Side-chain changes in a nanobody against nitrogen regulatory protein P-II

The target was P-II from Pseudomonadota, a signalling protein that regulates nitrogen metabolism.

Target sequence: MKEIKAFIHRNRVADVVHALRAAGFNNISVVDVKGMLKALDSREEQYSIEIGEKVIAEAKLELVCAADQVDLAVEVIRKNARTGRRHAGSIYVTGIDAAFPIDG

Starting nanobody: QWQLVESGGGLVQAGGSLRLSCTASGFTSEILGTGWYRQTAGNEREWVAFILSGDLLLYADSVKGRFTISRDNAKNTVYLQMNSLKPEDTAVYYCATVDEDSGGRLSWGQGTPVTVSS

The predicted pose of the binder on its target:
């Protein structure tokens, strides 16, 4: 199994999530983040009082899938996360050594 | 209950063409996406092409420019037009679909073999 992490613009989340679900991906988590990394174009920077720095409103998508579905998941995210800017996000893929369900 | 019926596989010479069909029946909810995967002996399944609702078309890099996925909604059928076939395209081709009631899980066809000879 593989884990996919994608850092994308917050305004692209709904389209990306809907497309992922339509392509058979169900284990999706979304977290709002204040981005200080230069993975995204900085034109949308806003000042954050909590951090005391300029940040970008980003989302971090996390999903788990079979290794043979990674290429499709990546392509779905790439096509639906585009903003028309040079840097529209980043996608990272990692292996999962073990997974344990929490029953109950 | 539901069925996915694939057809159009067979033997073809390199440079030739085939058209695969996948007809869906018996699904009680809207089909959200349909795609094609392929598998060679001893390897994992490989994504080939996918069509989502709203006619979003997705292709693996290995088939871009050679393969075309399309849909006929009146027949509930998705087609894979395979042109400029290469021996490396030899595989069992599987249709897979997602409907609203599946909880996002793929439903799989039985597969149709494609052999491309040199």
């Amino acid at each position: 199994m593989k884990e996919i992490k994608a850092f994308i613009h917050r305004n692209r989340v709904a389209d990306v999530v809907h497309a992922l679900r339509a392509a058979g991906f169900n284990n999706i988590s979304v977290v709002d983040v204040k981005g200080m990394l230069k993975a995204l174009d900085s034109r949308e920077e806003q000042y954050s009082i909590e951090i005391g720095e300029k940040v970008i409103a980003e989302a971090k998508l996390e999903l788990v899938c079979a290794a043979d579905q990674v290429d499709l998941a990546v392509e779905v995210i790439r096509k639906n996360a585009r903003t028309g800017r040079r840097h529209a996000g980043s996608i990272y893929v990692t292996g999962i050594d073990a997974a344990f369900p929490i029953d109950g | 209950q539901w069925q996915l019926v694939e057809s159009g596989g067979g033997l073809v010479q390199a440079g030739g063409s085939l058209r695969l069909s996948c007809t869906a029946s018996g699904f009680t909810s809207e089909i959200l996406g349909t795609g094609w995967y392929r598998q060679t002996a001893g390897n994992e399944r490989e994504w080939v092409a996918f069509i989502l609702s709203g006619d979003l078309l997705l292709y693996a890099d290995s088939v871009k420019g050679r393969f075309t996925i399309s849909r006929d909604n009146a027949k509930n059928t998705v087609y894979l037009q395979m042109n400029s076939l290469k021996p490396e395209d030899t595989a069992v081709y599987y249709c897979a679909t997602v409907d609203e009631d599946s909880g996002g899980r793929l439903s799989w066809g039985q597969g149709t073999p494609v052999t491309v000879s040199s």

Numbering is sequential along each chain, with no antibody scheme. The site spanned two target helices, one bearing Ala19, Ala22 and Ala23, the other Leu72, Glu75 and Lys79, with Gly24 and Asn26 in an adjoining loop. All structures and binding effects were computed, and none was measured. Each variant was compared with the template, the best design up to that point.

1. L58W with L106N was evaluated for binding, and the prediction was unfavorable. In the template, CDR2 Leu58 rested against target Lys79, and CDR3 Leu106 grazed target Ala23 and Gln69. The variant could not be placed reliably, so neither the bulky indole nor the polar amide could be singled out.

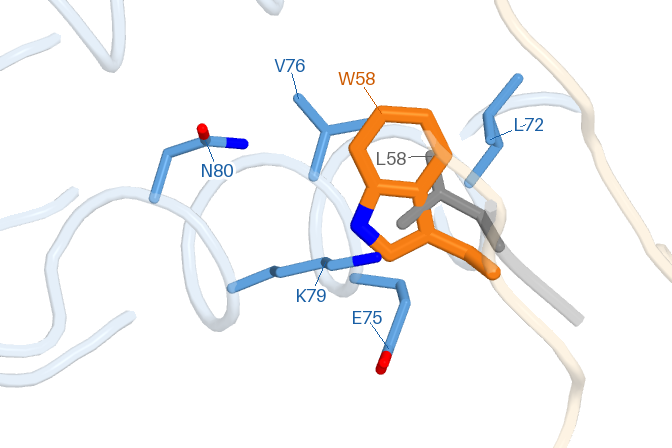
L58W near target Leu72, Glu75 and Lys79, with the old side chain gray, the new one orange and target residues blue. These views use one predicted model apiece and draw its polar contacts as dashes; the text counts only contacts that most of the models share.

2. V98Y with G103D was predicted to make a poorer binder than the template. In CDR3, Val98 had contacted target Ala22, and Gly103 had formed a backbone hydrogen bond to target Asn26. No dependable pose emerged. Added bulk or lost glycine flexibility may have disturbed the loop.

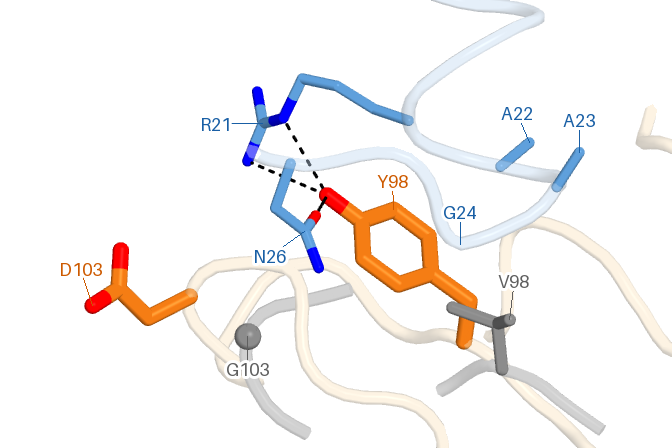
V98Y and G103D near target Ala22, Gly24 and Asn26.

3. I rated L57T with L58Y a predicted winner. In CDR2, Leu57 had only brushed target Lys79, whereas Thr57 made a backbone hydrogen bond to it. Tyr58 kept leucine's contact with target Lys79, extended across Leu72, Glu75 and Val76, and hydrogen-bonded to Asn80. A ring with a polar tip plausibly suited this partly nonpolar helix face. Elsewhere, binder Leu32 lost its packing against target Ala22, and binder Asp61 and Lys64 approached like charges on target Glu75 and Arg78. Both changes entered the template.

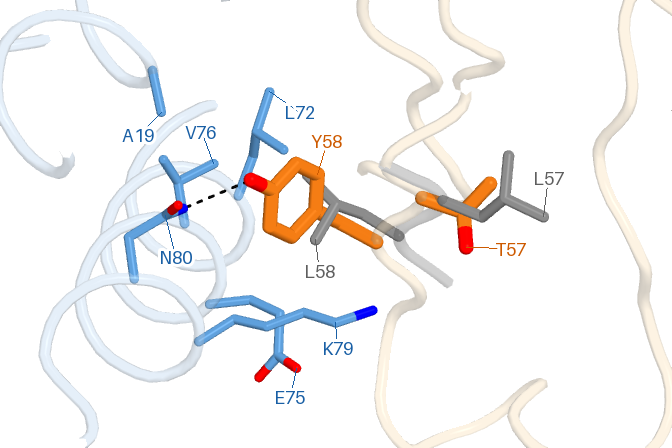
L57T and L58Y near target Glu75, Val76, Lys79 and Asn80.

4. D99S drew an unfavorable binding prediction. Neither aspartate nor serine at this CDR3 position touched the target consistently, so the contacts did not explain the result.

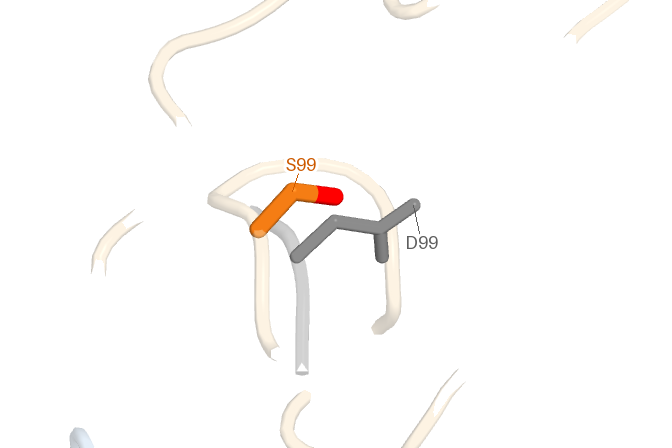
D99S, with no target residue close enough to draw.

5. V98I with G104Y was expected to give a far poorer binder. In CDR3, Val98 had lightly touched target Ala22, Ala23 and Gly24, while Gly104 skimmed target Gly24 and Asn26. The variant had no trustworthy pose. A tyrosine may have crowded the target loop, although its effect was not isolated.

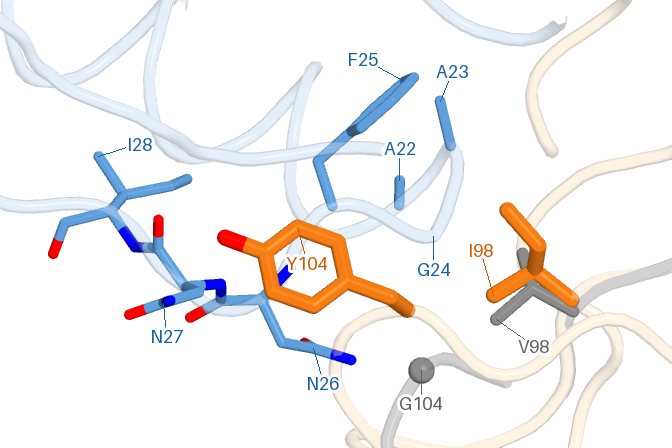
V98I and G104Y laid onto the template's pose, near target Ala23, Gly24 and Asn26.

6. I counted L56Q a winner for predicted binding. This CDR2 position had no stable target contact before or after. A polar amide may suit an exposed position better than leucine, but the contacts offered no explanation. Gln56 was carried forward.

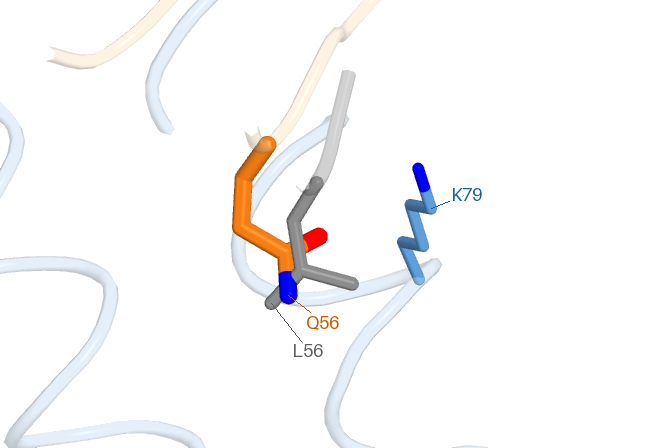
L56Q near target Lys79.

7. For L52A with G104Y, the computed effect on binding was strongly unfavorable. CDR2 Leu52 had covered target Ala22 and Ala23, and binder Gly104 had grazed target Gly24 and Gln69. With no reliable pose, lost nonpolar cover and crowding by tyrosine both remained plausible causes.

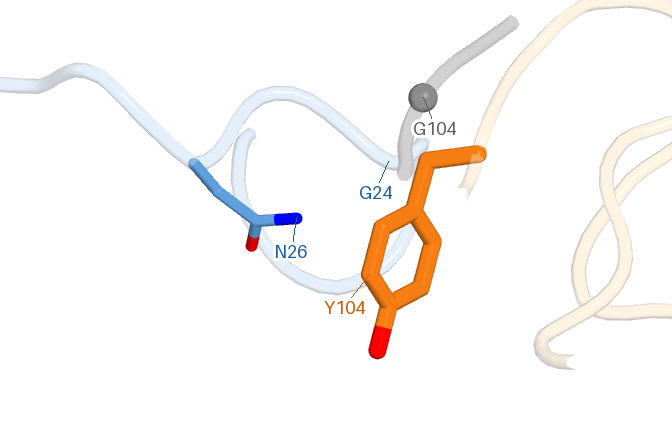
G104Y laid onto the template's pose, near target Gly24 and Asn26.

8. D99S with G104A was predicted to produce a better binder than the template. Binder Ser99 still made no steady contact, but Ala104 replaced glycine's glancing contacts with a backbone hydrogen bond to target Asn26. Binder Leu32, Leu52 and Val98 gained packing against target Ala22, Ala19 and Ala23, respectively. The like-charge approaches disappeared, as did a salt bridge from binder Asp61 to target Arg78. Since D99S alone had fared worse on an earlier template, alanine was the likelier contributor, perhaps by steadying CDR3. Both changes were kept.

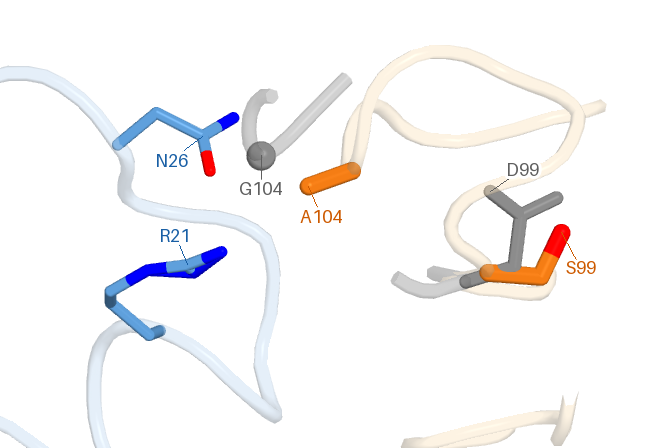
G104A and D99S near target Arg21 and Asn26, with the old binder laid onto the new pose.

9. I judged F50Y with G103T a heavy loser for predicted binding. In CDR2, Tyr50 retained phenylalanine's contacts with target Ala23 and Leu72, but brought a hydroxyl to a nonpolar patch. Binder Thr103, like glycine, only skimmed the target loop. Binder Ala104 lost its bond to target Asn26, and Leu32 its packing against target Ala22. Either the hydroxyl or a less flexible CDR3 could have been responsible.

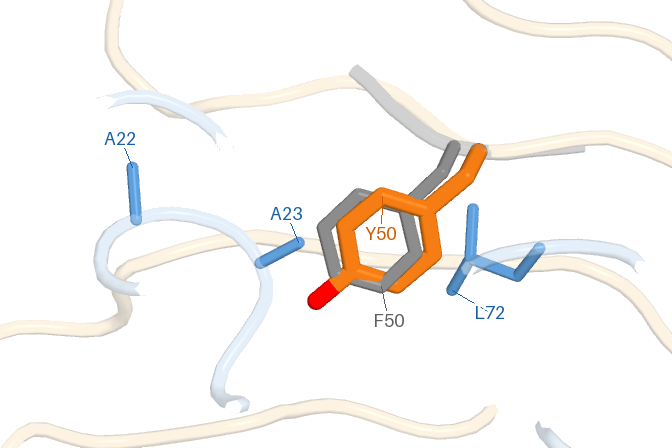
F50Y near target Ala22, Ala23 and Leu72.

10. L32F with Y58Q received a strongly unfavorable prediction. CDR1 Leu32 had sat against target Ala22, while binder Tyr58 lay along target Glu75, Val76 and Lys79 and bonded to Asn80. The variant could not be positioned with confidence. Glutamine can hydrogen-bond, but probably could not replace the ring's broad surface.

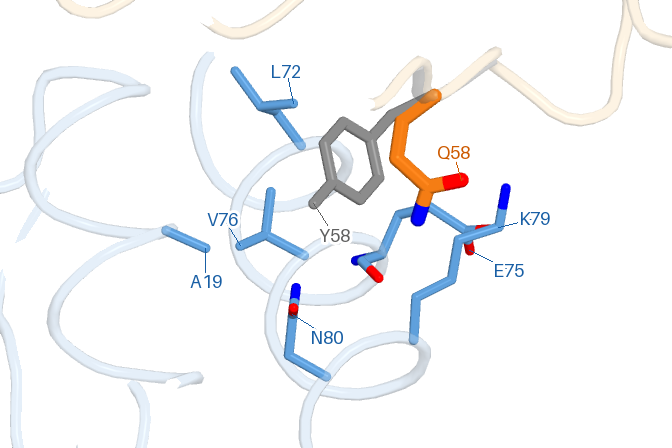
Y58Q laid onto the template's pose, near target Val76, Lys79 and Asn80.

11. L32W with Y59Q was predicted to bind less well than the template. Binder Trp32 met target Ala22 as leucine had, gaining no partner for its extra bulk. CDR2 Gln59 kept tyrosine's faint contact with target Glu75 and also brushed Lys79. Binder Asp61 moved near target Glu75, so repulsion may have contributed.

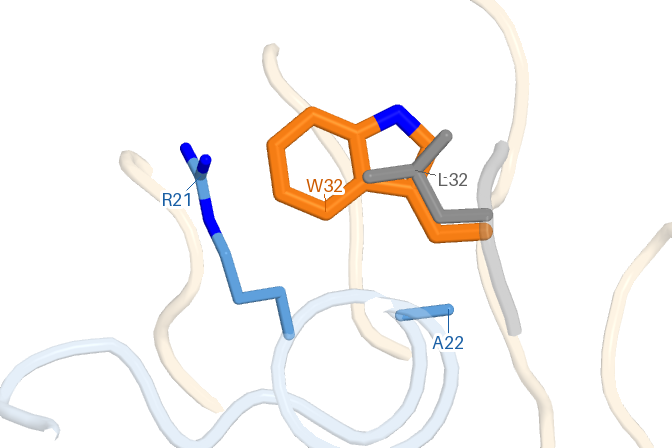
L32W near target Arg21 and Ala22.

12. I marked L32V with G103Q a predicted loser by a wide margin. The shorter binder Val32 scarcely reached target Ala22, and Gln103 grazed target Gly24 instead of Asn26. Binder Tyr37, Leu52 and Val98 lost packing against target Gln69, Ala19 and Ala23, respectively, and the like-charge approaches returned, suggesting a broadly loosened interface.

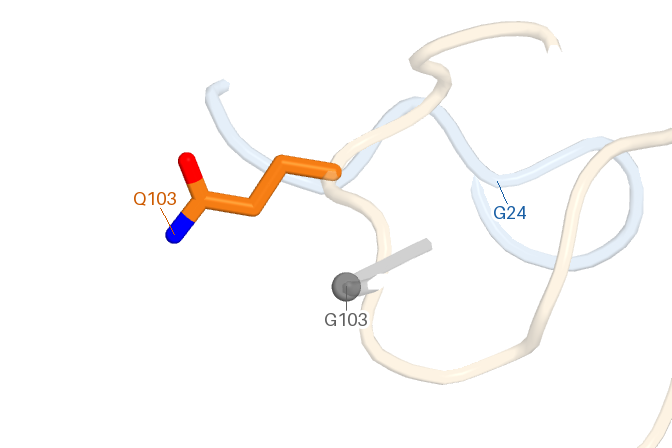
G103Q near target Gly24, with the old binder laid onto the new pose.

13. For L32D with Y58I, the modelled effect was strongly unfavorable. Binder Asp32 still contacted target Ala22, setting a charge against a methyl group. Binder Ile58 kept the packing along target Glu75, Val76 and Lys79 but lacked tyrosine's bond to Asn80. Binder Gln56 bonded to that asparagine instead, apparently without compensating.

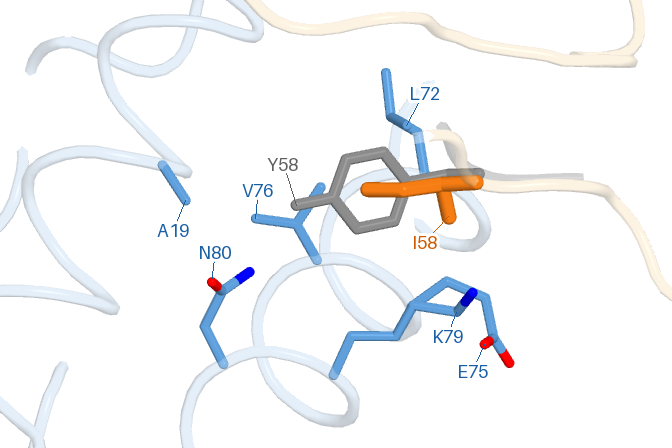
Y58I near target Glu75, Val76, Lys79 and Asn80.

14. F50Y with Y59F was expected to make a much poorer binder. The pose shifted, and binder Tyr50 held target Leu72 but lost Ala23. Binder Phe59 touched target Glu75 as lightly as tyrosine had. This second setback involving Tyr50 suggested that its hydroxyl was unwelcome, though the change was not tested alone.

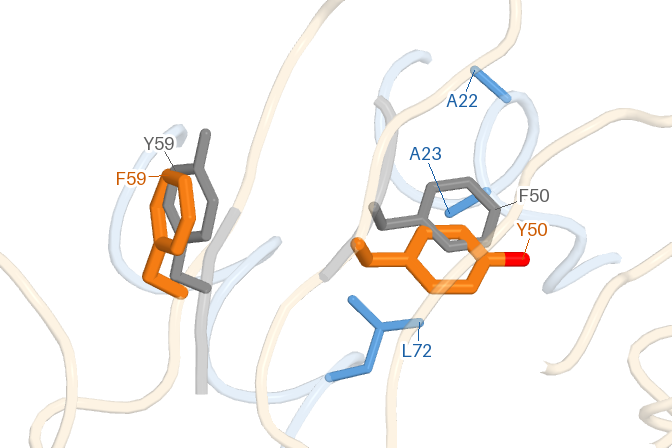
F50Y and Y59F near target Ala22, Ala23 and Leu72.

15. I called Y58L with A104G a loser for predicted binding. Restoring these starting residues removed the hydrogen bonds to target Asn80 and Asn26, although binder Leu58 still lay along the helix. Binder Val98 also lost its packing against target Ala23. A new bond from binder Gln56 to target Asn80 again seemed insufficient.

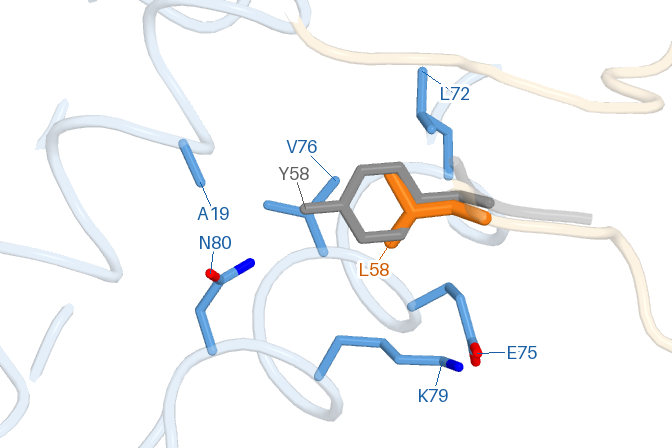
Y58L near target Glu75, Val76, Lys79 and Asn80.

16. L32N with Y59R was assessed for binding, and the computed call was unfavorable. Polar binder Asn32 made only slight contact with target Ala22, and Arg59 stayed marginal to target Glu75, forming no salt bridge. Binder Leu52 and Val98 lost some alanine packing, and Ala104 its bond to target Asn26. These losses probably outweighed the restored salt bridge between binder Asp61 and target Arg78.

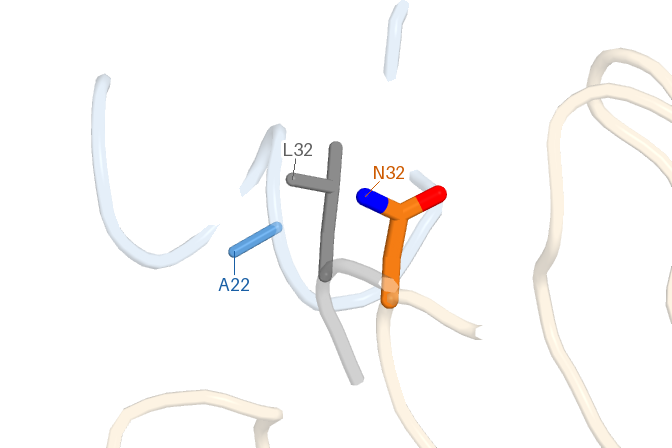
L32N near target Ala22.

17. L32Y with V98T was predicted to weaken binding. In a shifted pose, binder Tyr32 lay on target Ala23 and Gly24, where Val98 had packed, while the more polar Thr98 only brushed target Ala23 and Gln69. Binder Tyr58 gained target Leu72, but binder Tyr37, Phe50 and Leu52 each lost packing. The larger ring may have displaced the original fit.

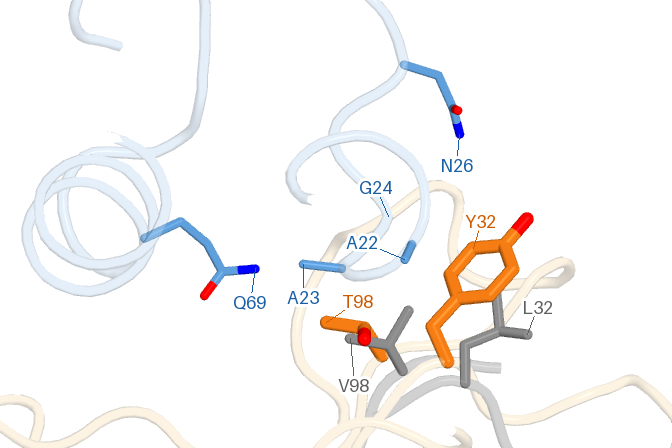
L32Y and V98T near target Ala22, Ala23 and Gly24, with the old binder laid onto the new pose.

18. I rated L52W with Y58H a severe loser for modelled binding. Binder Leu52 had spanned target Ala19, Ala22 and Ala23, and Tyr58 had reached target Asn80. No credible pose was obtained. Tryptophan may have been too large for the alanine patch, or histidine too short and polar to replace tyrosine.

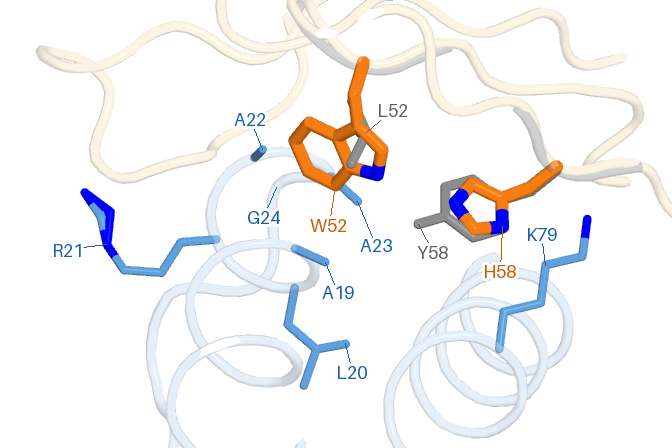
L52W and Y58H laid onto the template's pose, near target Ala19, Ala22, Ala23 and Lys79.

19. G33M with Y58H returned a strongly unfavorable prediction. CDR1 Gly33 had just touched target Ala22, perhaps leaving little room for methionine, and histidine again replaced the binder tyrosine that bonded to target Asn80. The pose was too uncertain to show what either did.

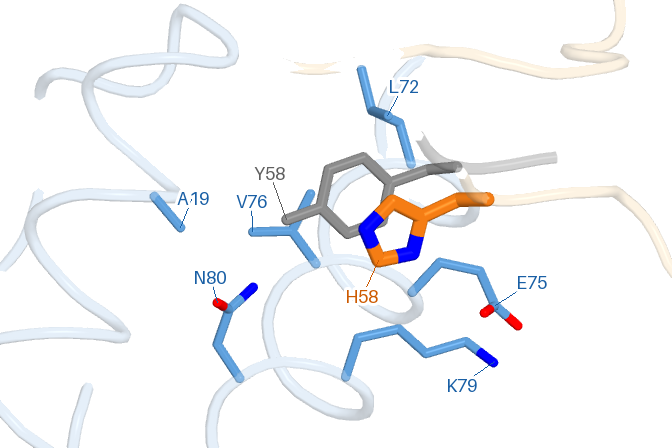
Y58H near target Glu75, Val76, Lys79 and Asn80.

The best design was variant 8, carrying L56Q, L57T, L58Y, D99S and G104A. It was predicted to bind far better than the start, with moderate confidence in its modelled interface.

Final nanobody: QWQLVESGGGLVQAGGSLRLSCTASGFTSEILGTGWYRQTAGNEREWVAFILSGDQTYYADSVKGRFTISRDNAKNTVYLQMNSLKPEDTAVYYCATVSEDSGARLSWGQGTPVTVSS

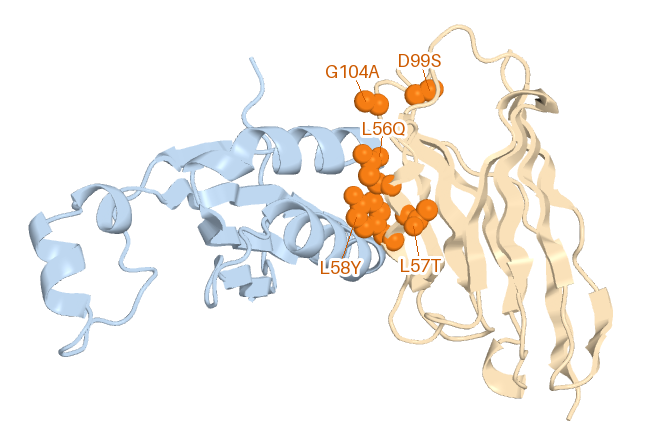
The final complex, with the target pale blue, the binder pale orange and side chains that differ from the start as orange spheres.

The predictions favored nonpolar cover for the target's alanine patch, supplied by binder Leu32, Phe50, Leu52 and Val98. On the other helix, they favored binder Tyr58, combining ring packing with a hydrogen bond to target Asn80, beside Thr57 and its backbone bond to target Lys79. They also preferred polar Gln56 in CDR2 and small CDR3 residues, Gly103 and Ala104, near target Asn26. Supporting contacts went untested: framework Trp47 against target Asp71, Leu72 and Glu75, framework Tyr37 bonded to target Gln69, and salt bridges from binder Lys64 and Glu100 to target Glu75 and Arg21, respectively.

The predictions weighed against larger residues at binder positions 33, 103 and 104, a hydroxyl on Phe50, and replacing Leu32, Leu52, Tyr58, Tyr59 or Val98. Those cautions came from paired changes, so each remained an inference. Overall, the predictions favored closely fitted nonpolar side chains over the alanines, a polar-tipped ring along the neighboring helix, and little bulk against the loop.